# Mutating a minibinder against a Sarcina HDIG domain-containing metalloprotein

Target, an HDIG domain-containing metalloprotein from Sarcina: MEIKSIINETSDELFYELEHHLLYDKKPSIYLMETFLNSNNDTCYNLINTLCNLKKVKKNSMLDNEEDTLTHTLYVIDQAAKYKDLAHNKKAFMFAALLHDIGKTKTTVLNNDDNIIYMYPHHDLVGGEMARRILRTHINNITLRDNIVSLIKYHMTHFYILNRIKTNEVLNMIENTDIHDVALLSLCDRLGEKNLSKEDKETILNDINKFLNIMSSKTGLHYDNFSINF

Starting binder: MKKPSARLRYLMEGHLPHLASQKKVRDYLKNPENARKVKESLKASRSTSEVKAVFEDLLRKAGFSEAEIAELLAGFGAAGDDDD

In silico complex, binder last:
């Protein structure tokens, strides 16, 4: 008998159902919206509540028709599902896509009912630690948890590198994270938006491939560019 | 109403959390009127240069020196900004 692991797997069927849909659905967002996020489940309560709280954070106050962060996450998951075969670790990649923005629920400064600016400093780093705490109750495989956590922690590092923003986290990312999978998550994060033109998508891909080229130069390792036709 | 380009939105959404790591920026934006003015200025921006100017004004009003502002924004828009 696997004491805690077997008990969790046999008593937490909803979590393993989530995992299956993340890995195999063409559009996992449908399962999330119609089933998982509406579930009343004690074991998954913290995960479900954290994801639902993303509704309280607007993605960008620059538009009158503001997208909330849960809606953004659902778009990102569907992009991730489309490209998961390019990932080195599909399971870690799909869970990282699901959880990548959860740090915004802790770091966002909300002013009141007004249309104010949503500030979420360090949401990537905070989100990684939140994900570690949540996943500890669901995933016993330490390597898988660490991979998910690192992808979340560093999913914004492409922005800092491409815009020459000094950060102490680049070396930590190089040492602890699959740069290929971080880049793929970052690509899906940027593609996770309605009504992108073909030209927008090509610009996004080019930017992510620039990030990979810079990382090849910095590390001396080879990271192949993504080759995607939109 | 047309939204800003995908690249301009990327710059706004990436830089704002980065700048908000500064306590002076968070303190300035906790005032709803200040936050509203910055939001309106970003919504009106149509180029990388205009977005940068909004962040320069934000930092100036938050109490940063011109030297500090230049340092905080030194690589602004370097990702492939074609305004320059």
């Amino acid at each position: 008998m696997e004491i805690k692991s077997i008990i969790n797997e046999t008593s937490d069927e909803l979590f393993y159902e989530l995992e299956h849909h993340l890995l195999y659905d063409k559009k996992p967002s449908i399962y999330l919206m119609e089933t998982f996020l509406n579930s009343n489940n004690d074991t998954c309560y913290n995960l479900i509540n954290t994801l639902c709280n993303l509704k309280k954070v607007k993605k960008n106050s620059m538009l009158d028709n503001e997208e909330d962060t849960l809606t953004h996450t659902l778009y990102v998951i569907d992009q991730a599902a489309k490209y998961k075969d390019l990932a080195h670790n599909k399971k870690a990649f799909m869970f990282a896509a699901l959880l990548h923005d959860i740090g915004k629920t802790k770091t966002t400064v909300l002013n009141n009912d007004d249309n104010i600016i949503y500030m979420y400093p360090h949401h990537d780093l905070v989100g990684g630690e939140m994900a570690r705490r949540i996943l500890r109750t669901h995933i016993n495989n330490i390597t898988l948890r660490d991979n998910i956590v690192s992808l979340i922690k560093y999913h914004m590092t492409h922005f800092y590198i491409l815009n020459r923003i000094k950060t102490n986290e680049v070396l930590n990312m190089i040492e602890n994270t699959d740069i290929h999978d971080v880049a793929l998550l970052s690509l899906c994060d940027r593609l996770g938006e309605k009504n992108l033109s073909k030209e927008d998508k090509e610009t996004i891909l080019n930017d992510i491939n620039k990030f990979l080229n810079i990382m090849s130069s910095k590390t001396g390792l080879h990271y192949d560019n993504f080759s995607i036709n939109f | 109403m047309k939204k800003p380009s995908a690249r301009l939105r990327y710059l706004m959404e990436g830089h704002l959390p980065h700048l908000a790591s500064q306590k002076k920026v968070r303190d300035y934006l906790k005032n709803p009127e200040n936050a509203r003015k910055v939001k309106e200025s970003l919504k009106a921006s149509r180029s990388t240069s205009e977005v940068k100017a909004v962040f320069e004004d934000l930092l100036r009003k938050a109490g940063f020196s011109e030297a500090e502002i230049a340092e905080l924004l030194a690589g602004f828009g370097a990702a492939g900004d074609d305004d320059d």

All structures and outcomes here come from comparing computed models, not from measurements.

## Step 1: L42S

Binder L42, in helix 3, rests against target M62. What happens when it becomes serine?

Result: Predicted affinity falls sharply, so the starting design remains the parent sequence, the base for the next mutation. The variant cannot be placed reliably on the target. A small polar side chain probably cannot supply the hydrophobic contact that suits M62.

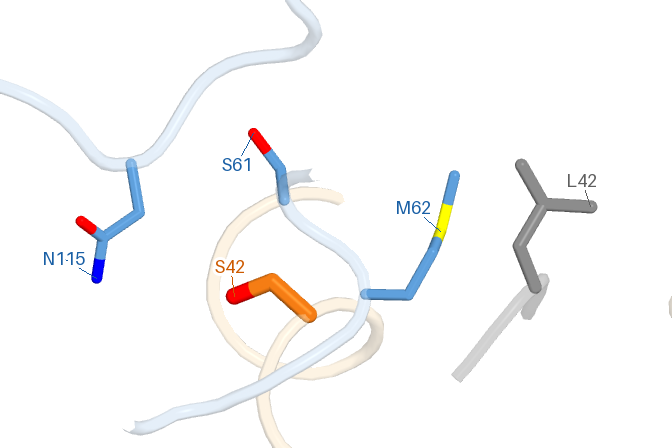
L42S laid onto the parent's pose near target S61, M62 and N115, with the old side chain gray, the new one orange and target residues blue. Here and below, any dashes link polar atoms that lie close in one sampled model; the text goes by what most predictions agree on, which may be fewer bonds.

## Step 2: L42F

How does the design fare if the same leucine, lying against target M62, becomes phenylalanine?

Result: Predicted affinity rises, and L42F joins the parent sequence. F42 keeps the M62 contact, and binder P4 and M12 now meet target L63, although binder Y10 and A78 lose some packing. The gain may reflect a better fit across this hydrophobic patch more than the ring itself.

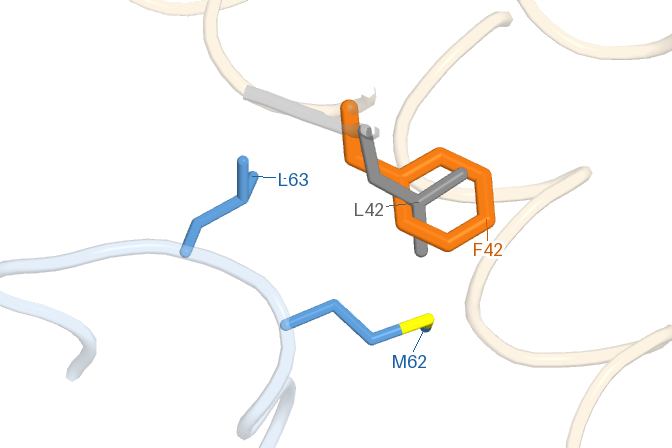
L42F beside target M62 and L63.

## Step 3: R36K

Binder R36, in helix 3, only grazes target I116. What does lysine do here?

Result: Predicted affinity holds steady, and the mutation is not kept. K36 lies against target N115, while binder M12 loses target L63. One long, positive side chain seems to serve as well as the other.

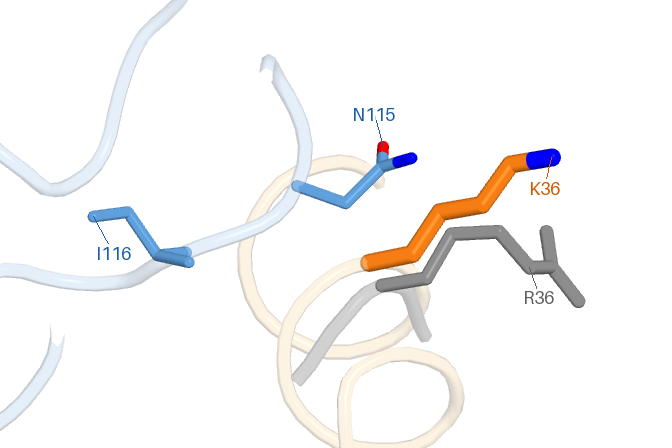
R36K near target N115 and I116.

## Step 4: P4L

Binder P4, in the loop before helix 1, touches target L63. How does leucine compare?

Result: There is little change in predicted affinity, so P4 stays. L4 also touches L63, suggesting that either nonpolar residue can cover it. Elsewhere, binder A35 loses contact with target I116.

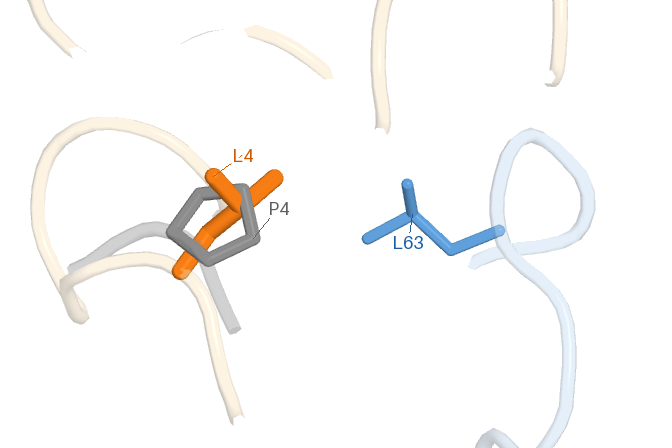
P4L beside target L63.

## Step 5: A78E

Binder loop residue A78 brushes target L162, N163 and R164. What follows from placing glutamate there?

Result: Predicted affinity stays level, and A78 is retained. E78 packs against R164 and forms a salt bridge with it, and the backbone of binder A74 hydrogen-bonds to that arginine too. The cost of stripping water from the charges may cancel their attraction.

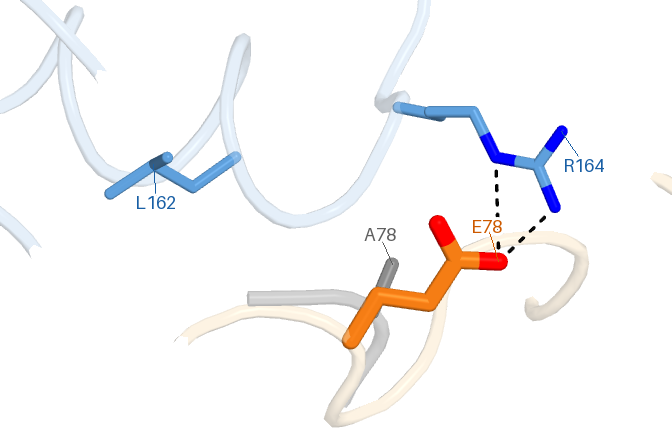
A78E with target L162 and R164.

## Step 6: K3R

Binder K3, in the opening loop, forms a salt bridge with target E66. Does arginine alter the prediction?

Result: The parent sequence stands, as predicted affinity hardly moves. R3 pairs with target E193 instead, plausibly an even trade of acidic partners. Binder Y10 and A78 regain some packing without evident benefit.

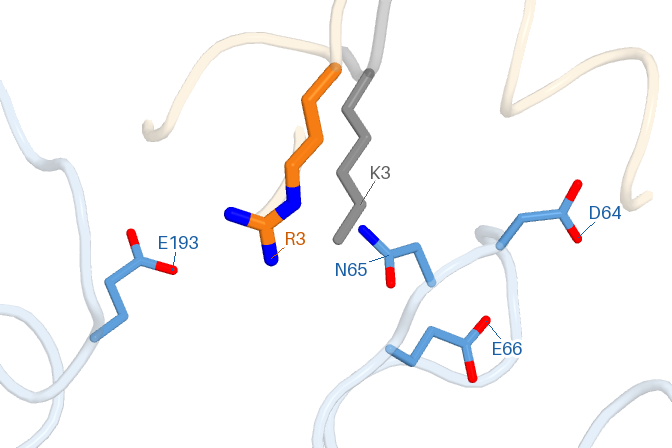
K3R among target D64, N65, E66 and E193.

## Step 7: P17F

Binder P17, in helix 1, sits against target Y120. What is the effect of phenylalanine?

Result: Predicted affinity is about the same, and P17 remains. F17 reaches target H123, M156 and Y160, but among other shifts, binder E13 loses its polar links to target K59 and N60. Gains and losses may balance.

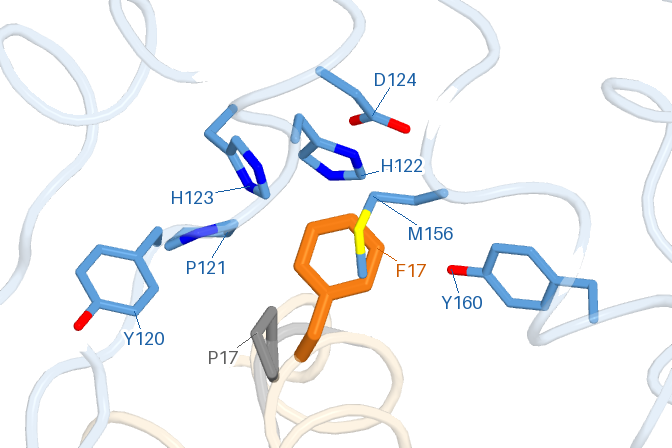
P17F with nearby target residues, including Y120, H123, M156 and Y160.

## Step 8: L16F

Binder L16, in helix 1, contacts target M62 and M119. How does an aromatic ring fare among these methionines?

Result: No clear shift in predicted affinity appears, so L16 stays. F16 keeps M62 but not M119, and binder L29, V38 and K43 shed contacts. Holding M62 may be what matters most here.

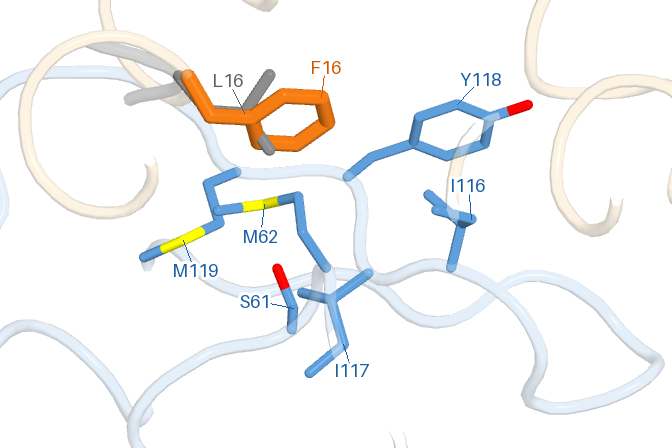
L16F near target S61, M62 and I116 through M119.

## Step 9: K30P

Binder K30, in helix 2, skims target V109 through N112. What happens with proline in its place?

Result: Predicted affinity is essentially unchanged, and the mutation is dropped. P30 meets target M119, while binder E13 loses its hydrogen bond to target N60. Proline often disrupts helices, but this position apparently accommodates it.

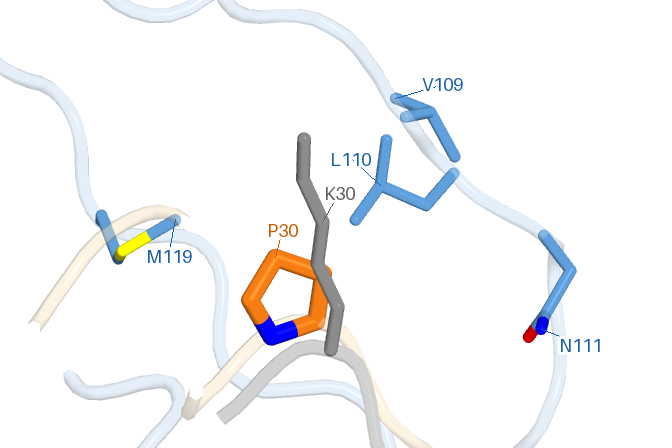
K30P with target V109, L110, N111 and M119.

## Step 10: Y10L

Binder Y10, in helix 1, hydrogen-bonds to target H158 and lies against F159 and R190. What does leucine change?

Result: Predicted affinity barely differs, and the parent sequence keeps Y10. L10 gives up the hydrogen bond but still contacts F159 and R190, suggesting that packing matters more than the hydroxyl.

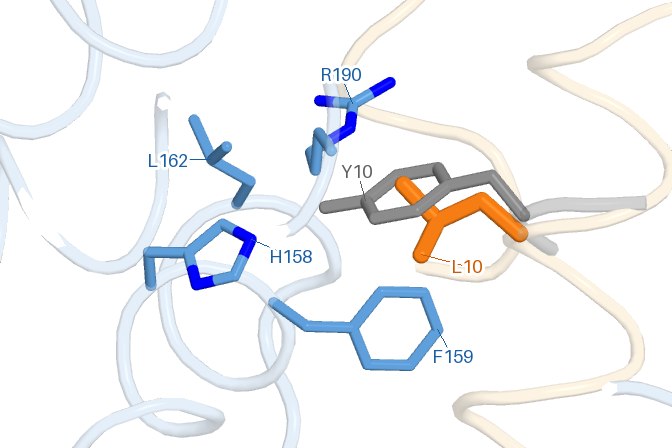
Y10L among target H158, F159, L162 and R190.

## Step 11: P17K

What if binder P17, next to target Y120, becomes lysine?

Result: The mutation leaves predicted affinity about where it was and is set aside. K17 makes only glancing contact with target P121, H123 and M156. Since proline, phenylalanine and lysine perform alike, this side chain probably contributes little.

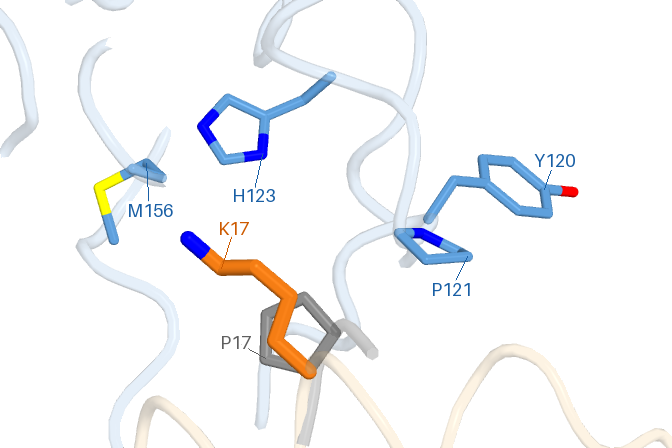
P17K near target Y120, P121, H123 and M156.

## Step 12: A35Y

Binder A35, in helix 3, nestles against target I116 and I117. How does the much larger tyrosine do?

Result: Predicted affinity remains similar, so A35 stays. Y35 hydrogen-bonds to the backbone of target S61 and touches M62 and I117. Binder M12 loses M62 and binder V38 loses I117, so the ring may simply take over existing contacts.

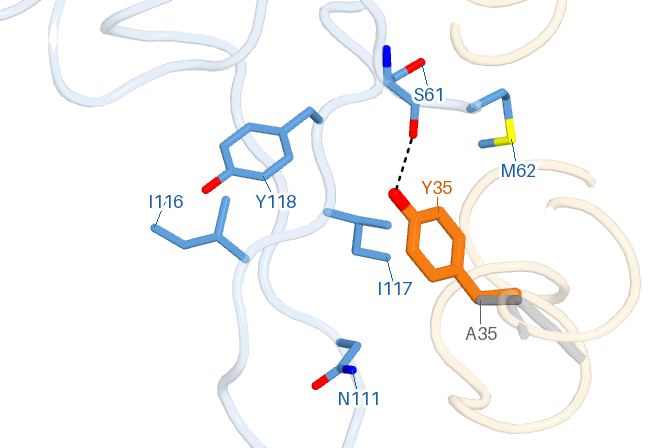
A35Y with surrounding target residues, including S61, M62, I116 and I117.

## Step 13: R9H

Binder R9, in helix 1, lies along target L63 and forms a salt bridge with E193. What is the effect of histidine?

Result: Predicted affinity falls, and R9 is retained. H9 still touches L63, but its link to E193 becomes a hydrogen bond. Shorter and mostly neutral, histidine probably cannot replace arginine's charge pairing, and packing gained elsewhere does not compensate.

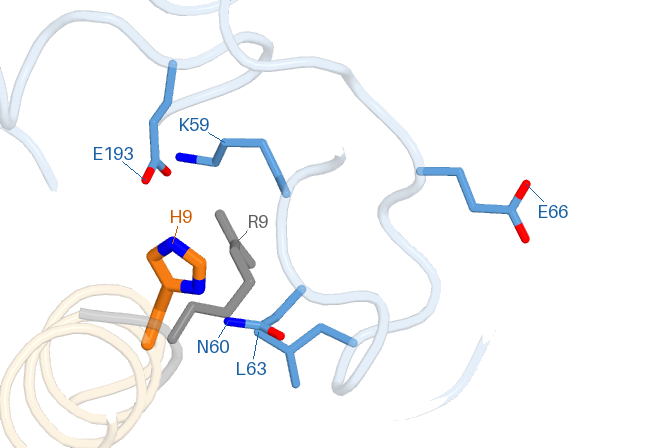
R9H near target K59, N60, L63, E66 and E193.

## Step 14: R7K

Binder R7, in helix 1, forms a salt bridge with target D207 while sitting close to the positive target R190. How does lysine compare?

Result: Predicted affinity is roughly unchanged, so R7 stays. K7 has no consistent target partner, while binder L11 gains contact with target F159. Reduced repulsion from R190 may offset the lost bridge.

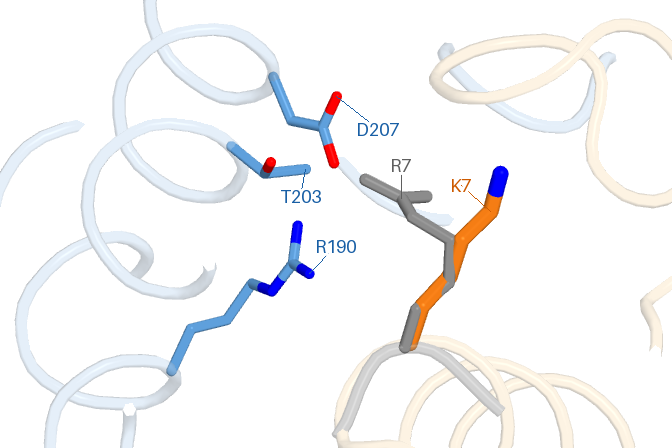
R7K with target R190, T203 and D207.

## Step 15: H15Y

Binder H15, in helix 1, contacts target F159 and N163. What happens when it becomes tyrosine?

Result: Predicted affinity rises, and H15Y is carried forward alongside L42F. Y15 keeps those partners and also reaches target I165; its larger ring likely covers this mostly nonpolar surface better. Binder A6, R7 and Y10 gain contacts with target D200, T203 and H158, respectively, which may contribute. Binder E13 loses its hold on target K59 and N60.

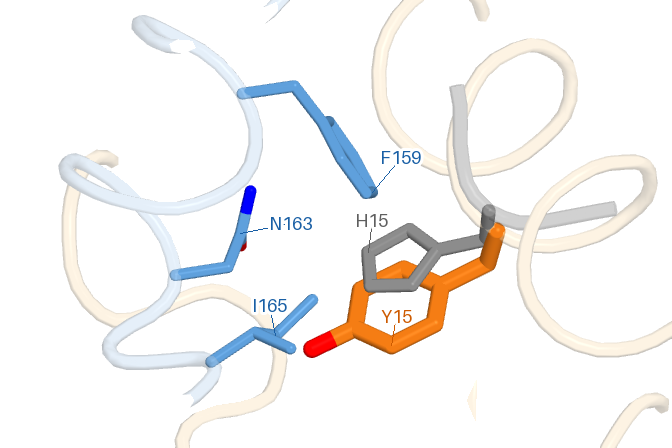
H15Y beside target F159, N163 and I165.

## Step 16: E13S

Binder E13, in helix 1, now only brushes target N60, S61 and M62. Does serine make a difference?

Result: Little happens to predicted affinity, and E13 remains. S13 is likewise in marginal contact with N60 and M62, so there was probably little to lose.

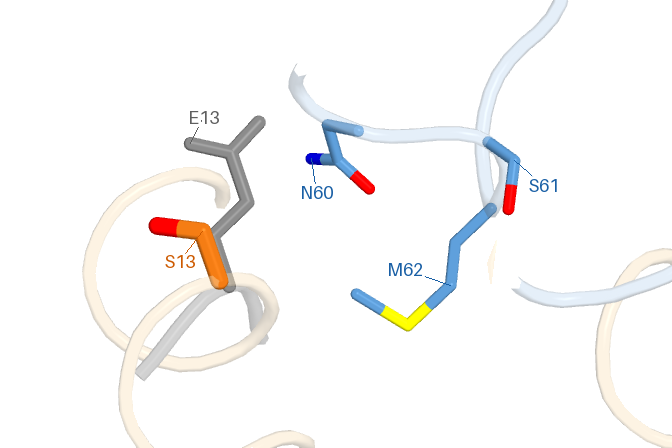
E13S near target N60, S61 and M62.

## Step 17: F42V

Binder F42 presses against target M62. What does the smaller, branched valine do?

Result: Predicted affinity holds, and the parent sequence keeps F42. V42 still contacts M62. With Y15 present, at least, hydrophobic character seems sufficient without a ring. The contacts do not explain why valine matches phenylalanine here when leucine trailed it earlier.

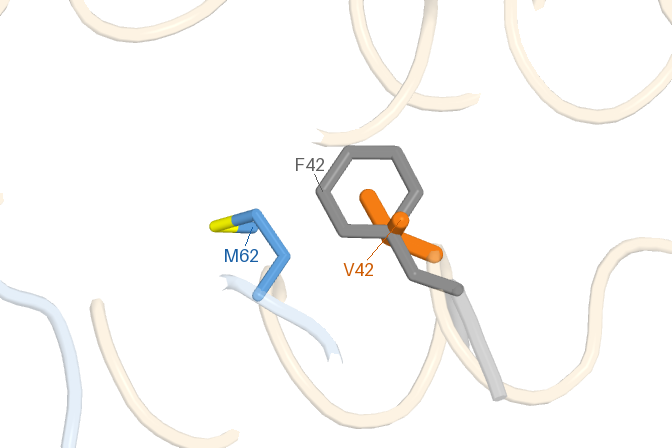
F42V beside target M62.

## Step 18: A78S

Binder loop residue A78 now rests against target R164. What comes of adding a hydroxyl?

Result: Predicted affinity shows no real change, and the mutation is not adopted. S78 keeps the R164 contact, and binder E13 regains packing with target N60. As with glutamate, the position appears tolerant, perhaps because its neighbours attach largely through their backbones.

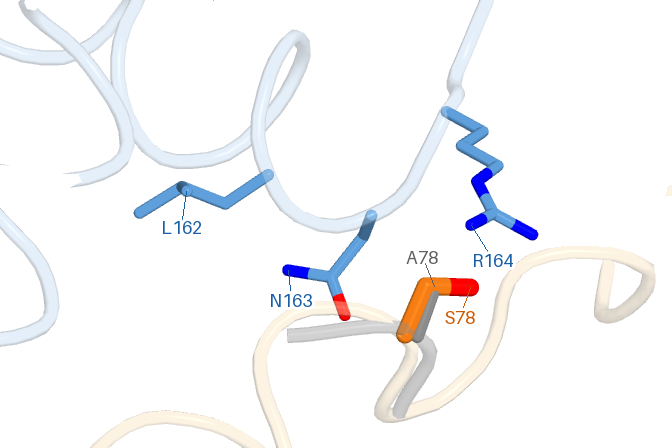
A78S with target L162, N163 and R164.

## What this target wants from a binder

The best design carries H15Y/L42F, with higher predicted affinity than the start and a confidently modelled interface.

Final binder: MKKPSARLRYLMEGYLPHLASQKKVRDYLKNPENARKVKESFKASRSTSEVKAVFEDLLRKAGFSEAEIAELLAGFGAAGDDDD

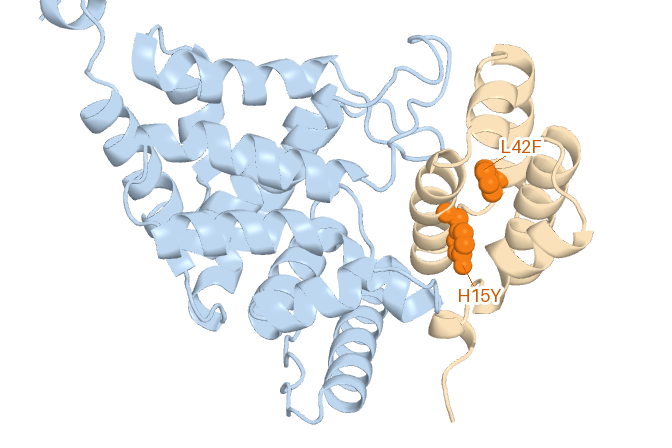
The final complex, with the target pale blue, the binder pale orange and the H15Y/L42F side chains as orange spheres.

The predictions favor hydrophobic cover for target M62 and L63, supplied by binder P4, M12, L16 and F42. Position 42 calls for a nonpolar side chain: phenylalanine improves on leucine, and valine matches phenylalanine alongside Y15.

On the target surface around F159, N163 and I165, they favor tyrosine over histidine at binder position 15, while either tyrosine or leucine serves at position 10. At position 9 they favor arginine, whose long, positive side chain pairs with target E193 and, in the final model, D200. The backbones of binder G77 and A79 add hydrogen bonds to target N163 and L162, though no step tests their importance.

The changes to avoid, by these predictions, are a small polar residue such as serine at binder position 42 and loss of the charge pairing at position 9. New contacts from binder positions 17, 30, 35, 36 and 78 bring no clear predicted gain, so an added contact should be weighed against whatever it may displace.